# Tuning a nanobody against a bacterial cupin protein

The target is a bacterial (S)-ureidoglycine aminohydrolase cupin domain-containing protein.

Target sequence: MTHFPGASERSFPSMEVEGCNAWLGDVAASDDPDKTIVSGFFRMEKSDKPLVYDYTYHEMKCIFAGGFTITDETGQSVEARPGDVFYFPAGSQITFETDDFGVGFFCGQRREGEG

Starting nanobody, numbered sequentially along its chain: QVQLQESGGGLVQAGGSLRLSCAASERTSSVSKMGWFRQAPGREREFLAQILLRRGSTYYAESVKDRTTISRDNAKNTVYLEMNNLNADDTGIYFCAAAGNQYRRSVEYYDYWGQGTQVTVSS

Structure prediction before any mutation:
């Protein structure tokens, strides 16, 4: 096993999204090239635009801190709070917004750097 | 694996336009966007533009934003770069690239690269 102490406290790189204050960083990747999973943290702060994300892979996300309004491509919308878990299927389009800030822990079926 | 093939390079007069194409061998779930970079002699690779393949959303480097257009044809797995009002500083090798991430523009965030096509701007 590998321990990543204090990983939630790291500074993660900007997602470079115009109008969004959003950061995403991978912490760990499995070494299985066939069924790779990647975990890390996503942070968003109050922004001028919502963050739109097209999932080409499956991802689970647990809300770690703060909150989000999370909306899918069908118009289903949830006010997410810490402890909530989401499944984002491959092919889904998800919109993230926050009034203040939000932090999610994710596990995605992808390669490192593809987020 | 995705293979990228650039075309449309060559000699162009100053004030003219370039029109480049990049064909991808296939569309895969590991590719969310395609983009264009260039490398002038003695310089590092410079981001020019990118386009999200699903939504068609575009992002341009500020230095070329006013004279550059990136577009896509998903049926042909092809992206295009048009740049107008060329000058000598636009001379270099133009690279097509593809990535799984949707927004990041730095070279290290692009996973697949074409071999490049030379564009030379003469006065």
């Amino acid at each position: 096993m590998t321990h990543f102490p204090g990983a939630s406290e790291r500074s993660f790189p900007s997602m470079e999204v115009e109008g969004c204050n959003a950061w995403l960083g991978d912490v760990a990747a499995s070494d299985d090239p066939d069924k790779t999973i990647v975990s890390g943290f996503f942070r968003m702060e109050k922004s001028d635009k919502p963050l739109v994300y097209d999932y080409t892979y499956h991802e689970m996300k647990c809300i770690f801190a703060g909150g989000f309004t999370i909306t899918d491509e069908t118009g289903q919308s949830v006010e997410a709070r810490p402890g909530d878990v989401f499944y984002f299927p491959a092919g889904s389009q998800i919109t993230f917004e926050t009034d203040d800030f939000g932090v999610g822990f994710f596990c995605g079926q992808r390669r490192e750097g593809e987020g | 694996q995705v293979q990228l093939q650039e075309s449309g390079g060559g000699l162009v007069q100053a004030g003219g336009s370039l029109r480049l194409s990049c064909a991808a061998s296939e569309r895969t779930s590991s590719v969310s966007k395609m983009g264009w970079f260039r490398q002038a002699p003695g310089r590092e690779r410079e981001f020019l533009a990118q386009i999200l393949l699903r939504r068609g959303s575009t992002y341009y480097a500020e230095s070329v934003k006013d004279r550059t257009t990136i577009s896509r044809d998903n049926a042909k797995n092809t992206v295009y770069l048009e740049m107008n009002n060329l000058n000598a500083d636009d001379t270099g090798i133009y690279f097509c690239a593809a990535a799984g991430n949707q927004y990041r523009r730095s070279v290290e965030y692009y996973d697949y690269w074409g071999q490049g096509t030379q564009v030379t701007v003469s006065s």

Every structure and binding outcome here is computed, and none has been measured.

## 1. What do L52R in CDR2 and Y103F in CDR3 do?

Prediction: The pair scores above the starting design and becomes the incumbent.

Binder Leu52 has no stable contact, whereas arginine bonds to target Val52's backbone and forms a salt bridge with target Asp54, which binder Arg55 gives up. Phe103 trades tyrosine's hydrogen bond to Val52 for broader packing, adding target Met15, Leu51 and Tyr53 to Val17. This greasy patch plausibly suits a ring without a hydroxyl, though either mutation could drive the gain.

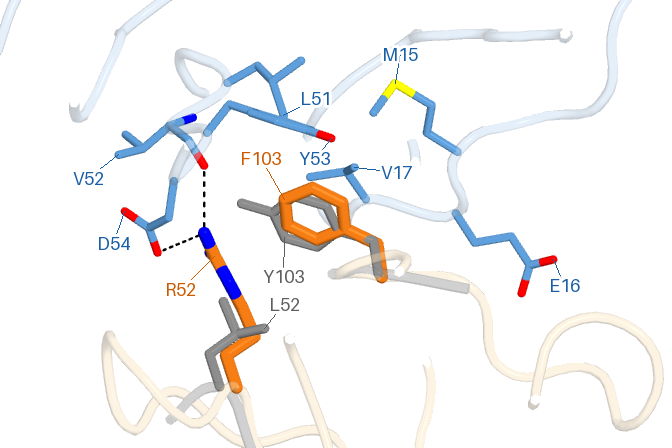
L52R and Y103F near target Met15, Val17 and Asp54, with old side chains gray, new ones orange and target residues blue. Only one of the repeated predictions is pictured each time, with dashes for its possible hydrogen bonds; the text counts only contacts that most of the models share.

## 2. How about S29N and S32T in CDR1, with Y112E in CDR3?

Prediction: The variant scores level with the incumbent, which stays.

Asn29 loses serine's backbone hydrogen bond to target Thr56, Thr32 only grazes Thr56 as before, and Glu112 drops a faint contact with target Arg111. These positions seem peripheral.

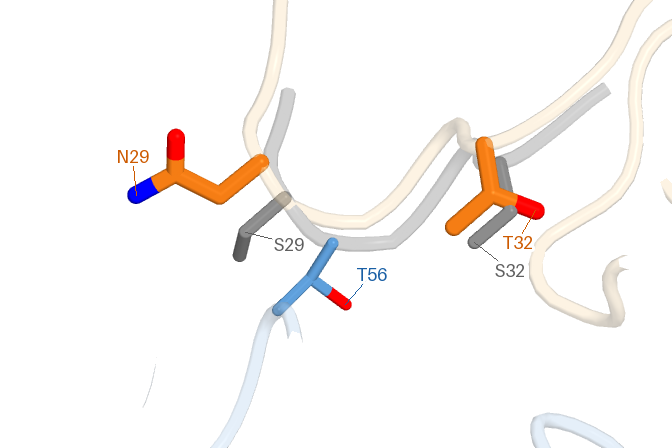
S29N and S32T beside target Thr56.

## 3. What happens with G100K, S106G and D111N in CDR3?

Prediction: This trio is expected to bind more tightly, and all three carry forward.

Glycine hardly reaches target Glu114, but Lys100 packs against it and forms a salt bridge. That charge pairing is the likeliest benefit, since neither Gly106 nor Asn111 holds a target contact.

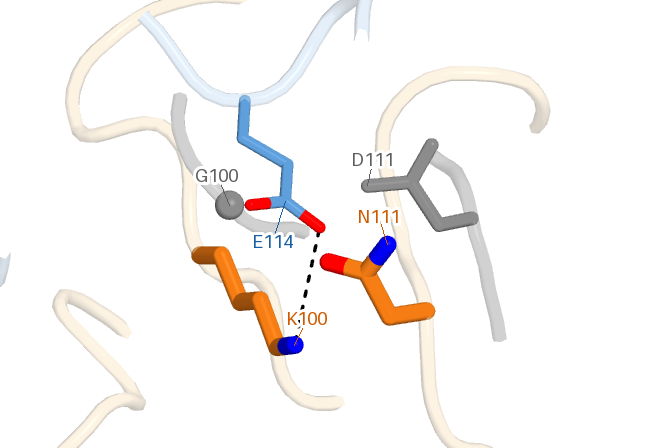
G100K and D111N, with target Glu114.

## 4. How do Q102K and F103W fare in CDR3?

Prediction: They score far below the incumbent.

Lys102 still rests on target Tyr53 but loses glutamine's packing and backbone hydrogen bond at target Asp54. Trp103 loses target Leu51, suggesting that the bigger ring fits less well.

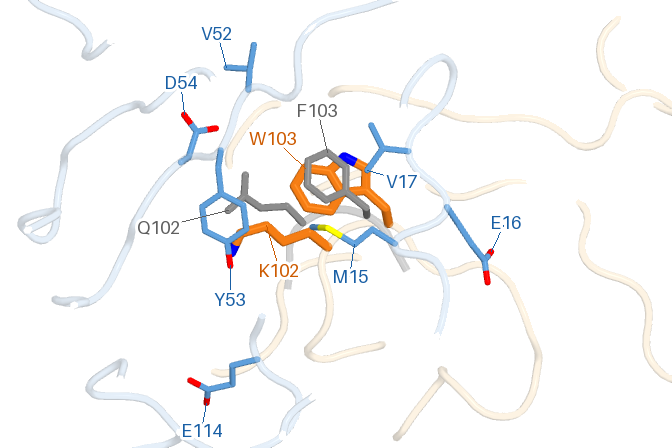
Q102K and F103W near target Met15, Val17, Tyr53 and Asp54.

## 5. What about N101R and R104L in CDR3?

Prediction: Much weaker binding is expected.

Arg101 keeps asparagine's packing on target Glu114 and adds a bond to target Gly113's backbone. Leucine's side chain, however, cannot replace Arg104's hydrogen bonds to the backbone of target Pro13, Ser14 and Leu24, probably the larger effect.

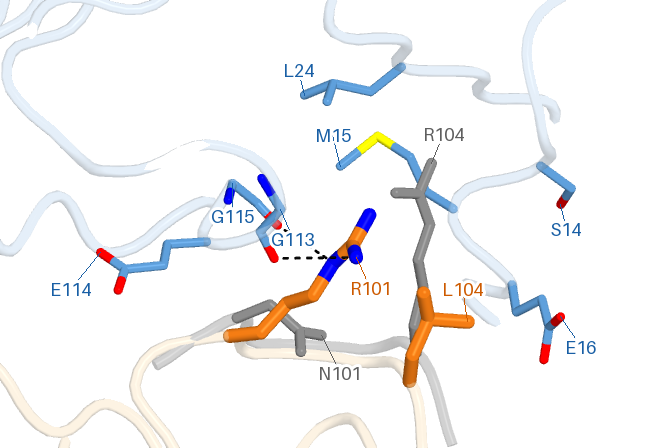
N101R and R104L near target Ser14, Glu16, Leu24 and Gly113.

## 6. What comes of S30M in CDR1, with K100S and Y109S in CDR3?

Prediction: The design falls far below the incumbent, with no reliable binding pose.

Binder Ser30 and Tyr109 only brush the target in the incumbent. Losing Lys100's salt bridge to target Glu114 is therefore the main suspect.

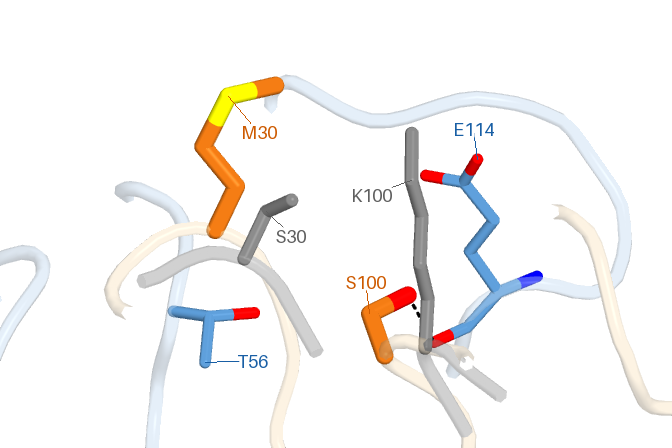
S30M and K100S, with target Thr56 and Glu114.

## 7. What if CDR3 takes K100G, F103Y and N111D?

Prediction: Binding is modelled as far weaker, and the placement is uncertain.

These reversions remove the lysine that pairs with target Glu114 and return a hydroxyl to the greasy patch. The starting design accommodates all three residues, so the contacts don't fully explain the drop.

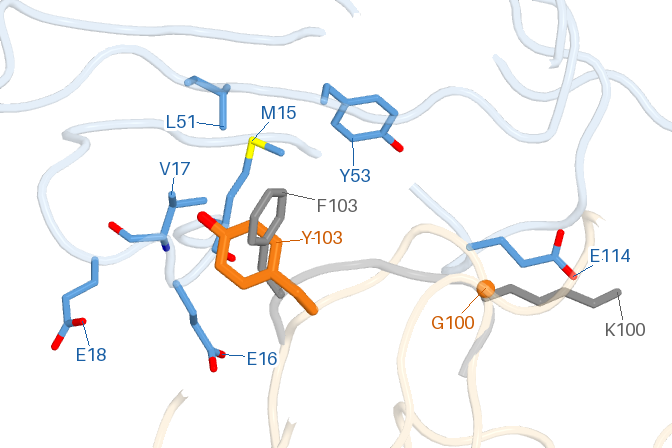
K100G and F103Y laid onto the incumbent's pose, near target Val17, Tyr53 and Glu114.

## 8. Where do K100H and R105F in CDR3 lead?

Prediction: They land well below the incumbent.

Mostly neutral histidine offers target Glu114 a hydrogen bond in place of lysine's salt bridge. Phe105 merely skims target Glu16, losing arginine's salt bridge and hydrogen bonds. Both acidic residues appear to prefer positive partners.

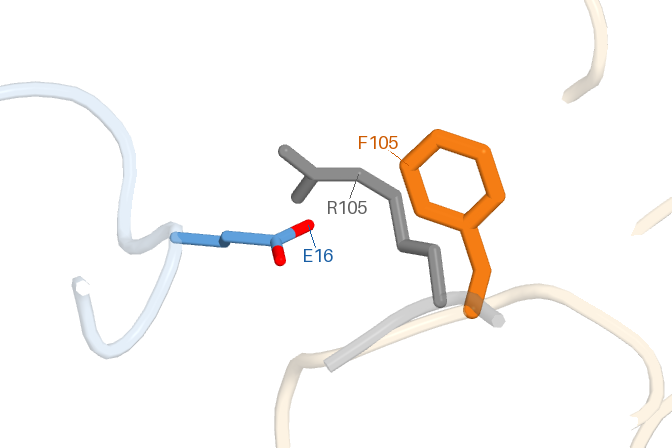
R105F beside target Glu16.

## 9. What is the effect of R52K in CDR2 and N101L in CDR3?

Prediction: The pair is expected to bind much more weakly.

Lys52 keeps the salt bridge to target Asp54 but misses target Val52's backbone. Leu101 adds packing on target Gly115, while binder Arg104 loses target Pro13, Met15 and Leu24, hinting that the loop shifts.

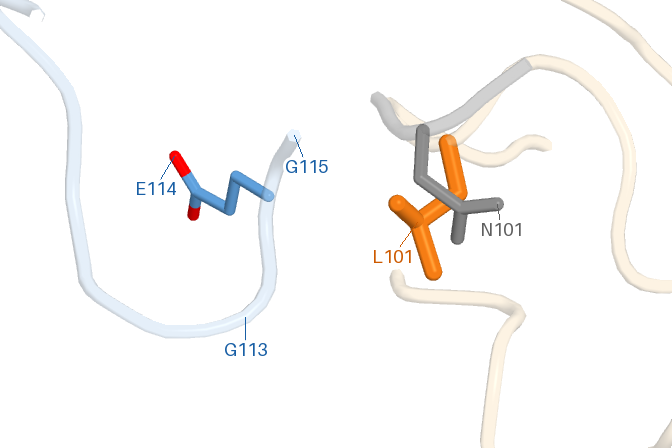
N101L beside target Gly113, Glu114 and Gly115.

## 10. How do S30G, R52L and R104S perform across the three CDRs?

Prediction: They score far lower, and no dependable pose emerges.

Binder Ser30 has little contact to lose. Leu52, though, cannot pair with target Asp54, and serine is probably too short to span Arg104's backbone partners.

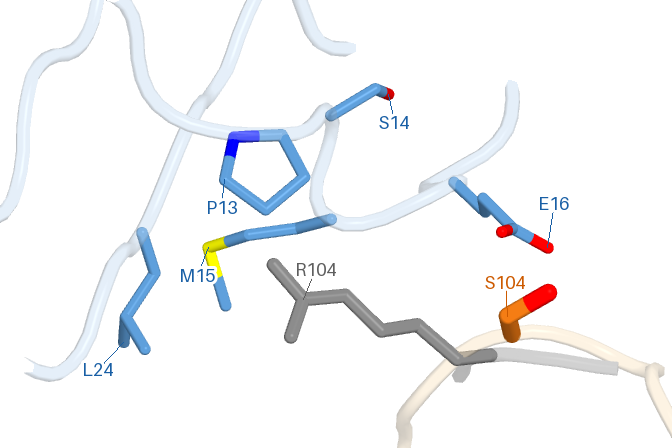
R104S laid onto the incumbent's pose, near target Pro13, Ser14 and Leu24.

## 11. What follows from R52K in CDR2 and F103V in CDR3?

Prediction: Far weaker binding is computed, without a trustworthy pose.

Valine is hydrophobic but likely too small to cover the patch from target Met15 to Tyr53. Lys52, also present in step 9, may share the blame.

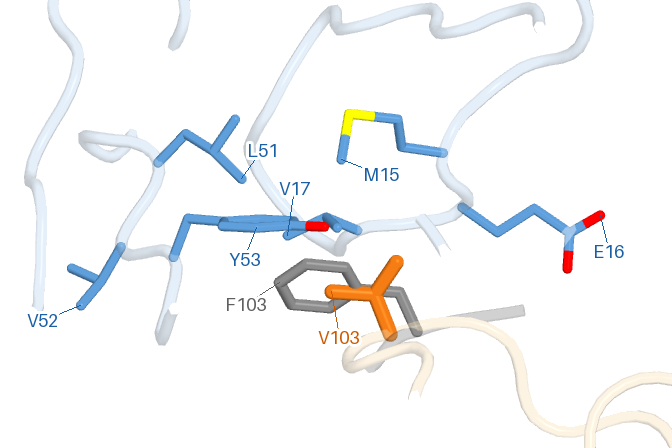
F103V near target Met15, Val17, Leu51 and Tyr53.

## 12. And Y59V in CDR2 with F103M in CDR3?

Prediction: The variant scores far below the incumbent and cannot be placed confidently.

Binder Tyr59 only grazes target Glu18, so suspicion falls on position 103. Flexible methionine may be a poor substitute for a flat ring.

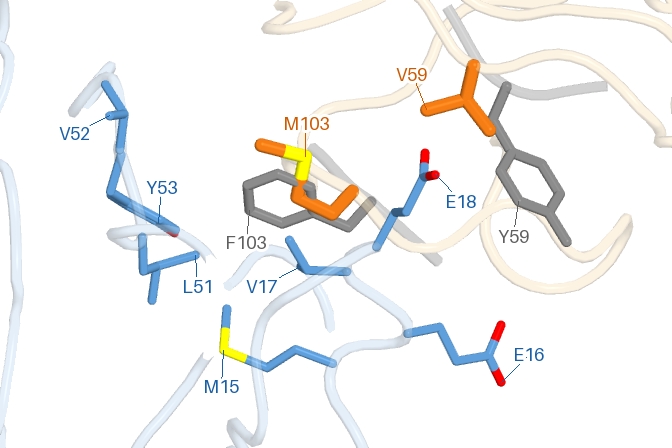
Y59V and F103M near target Met15, Val17, Glu18 and Tyr53.

## 13. What do R52T and Y59W do in CDR2?

Prediction: They score below the incumbent.

Neither new residue keeps a stable contact. Binder Arg55 takes over Arg52's bonds to target Val52 and Asp54, which may cushion the loss.

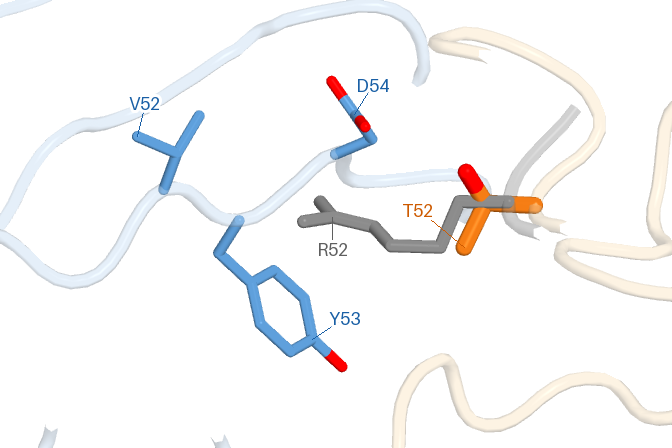
R52T near target Val52, Tyr53 and Asp54.

## 14. How about L53W and R55D in CDR2?

Prediction: This pair is expected to bind more tightly and becomes the incumbent.

Position 53 has no lasting target contact before or after, and Asp55 gives up arginine's packing on target Val52. Elsewhere, binder Asn101 gains a hydrogen bond to target Gly113's backbone, and binder Tyr109 packs on that glycine. The benefit may be indirect, as the mutated residues' contacts don't explain it.

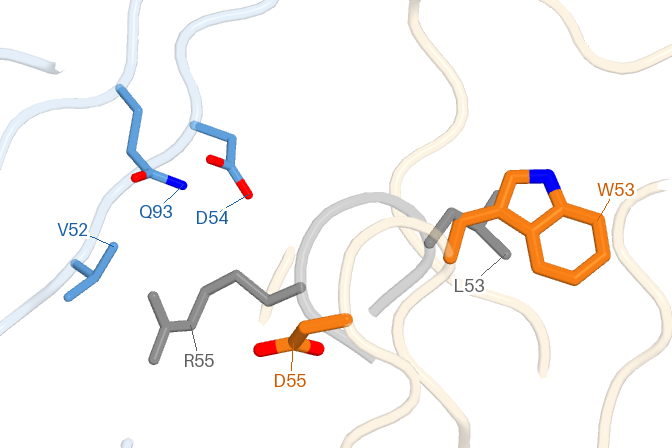
L53W and R55D, with target Val52, Asp54 and Gln93.

## 15. What happens with R54K in CDR2 and R104Q in CDR3?

Prediction: Binding is modelled as weaker than the incumbent's.

Binder Lys54 preserves the packing and salt bridge with target Asp54. Gln104 retains the packing on target Met15 and Glu16 and the bond to Ser14, but loses Pro13 and Leu24. Its shorter reach is the likelier cost.

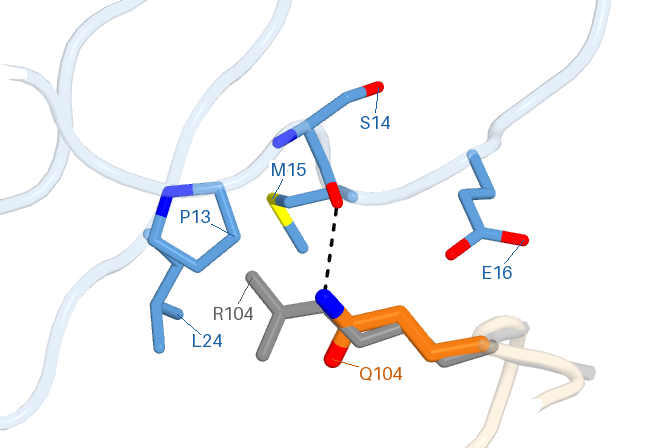
R104Q near target Pro13, Ser14 and Leu24.

## 16. What about R52L in CDR2, with R105S and E108K in CDR3?

Prediction: The trio scores below the incumbent.

Leu52 loses the salt bridge to target Asp54. Ser105 still hydrogen-bonds to target Glu16 but lacks arginine's charge, and position 108 stays uninvolved. The missing charge pairs probably explain the decline.

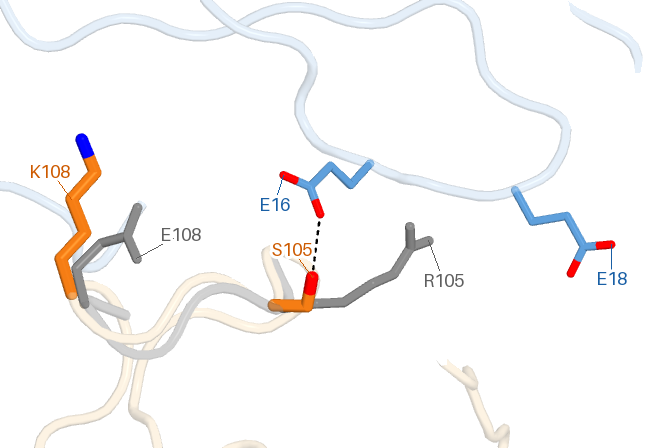
R105S and E108K, with target Glu16 and Glu18.

## What this target wants

The best design comes from step 14 and carries L52R, L53W, R55D, G100K, Y103F, S106G and D111N. It scores far above the start, with a moderately confident predicted interface.

Final sequence: QVQLQESGGGLVQAGGSLRLSCAASERTSSVSKMGWFRQAPGREREFLAQIRWRDGSTYYAESVKDRTTISRDNAKNTVYLEMNNLNADDTGIYFCAAAKNQFRRGVEYYNYWGQGTQVTVSS

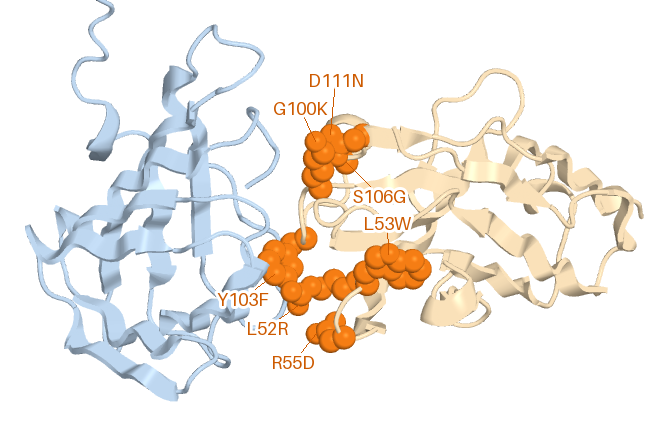
The final complex, with the target pale blue, the binder pale orange and side chains that differ from the start as orange spheres.

The predictions favor positive side chains facing the target's acids: binder Arg52 and Arg54 at Asp54, Lys100 at Glu114, and Arg105 at Glu16. They also favor phenylalanine at binder position 103, covering target Met15, Val17, Leu51 and Tyr53.

Bonds to the target's backbone complete the interface. Binder Arg104 reaches Pro13, Ser14 and Leu24, while the amides of binder Asn101 and Gln102 engage Gly113 and Gly115, and Asp54, respectively.

Because mutations come in groups, each preference is an inference. Still, the predictions argue against neutralizing those salt bridges, shortening Arg104, replacing the two amides, or making Phe103 larger, more polar or non-aromatic.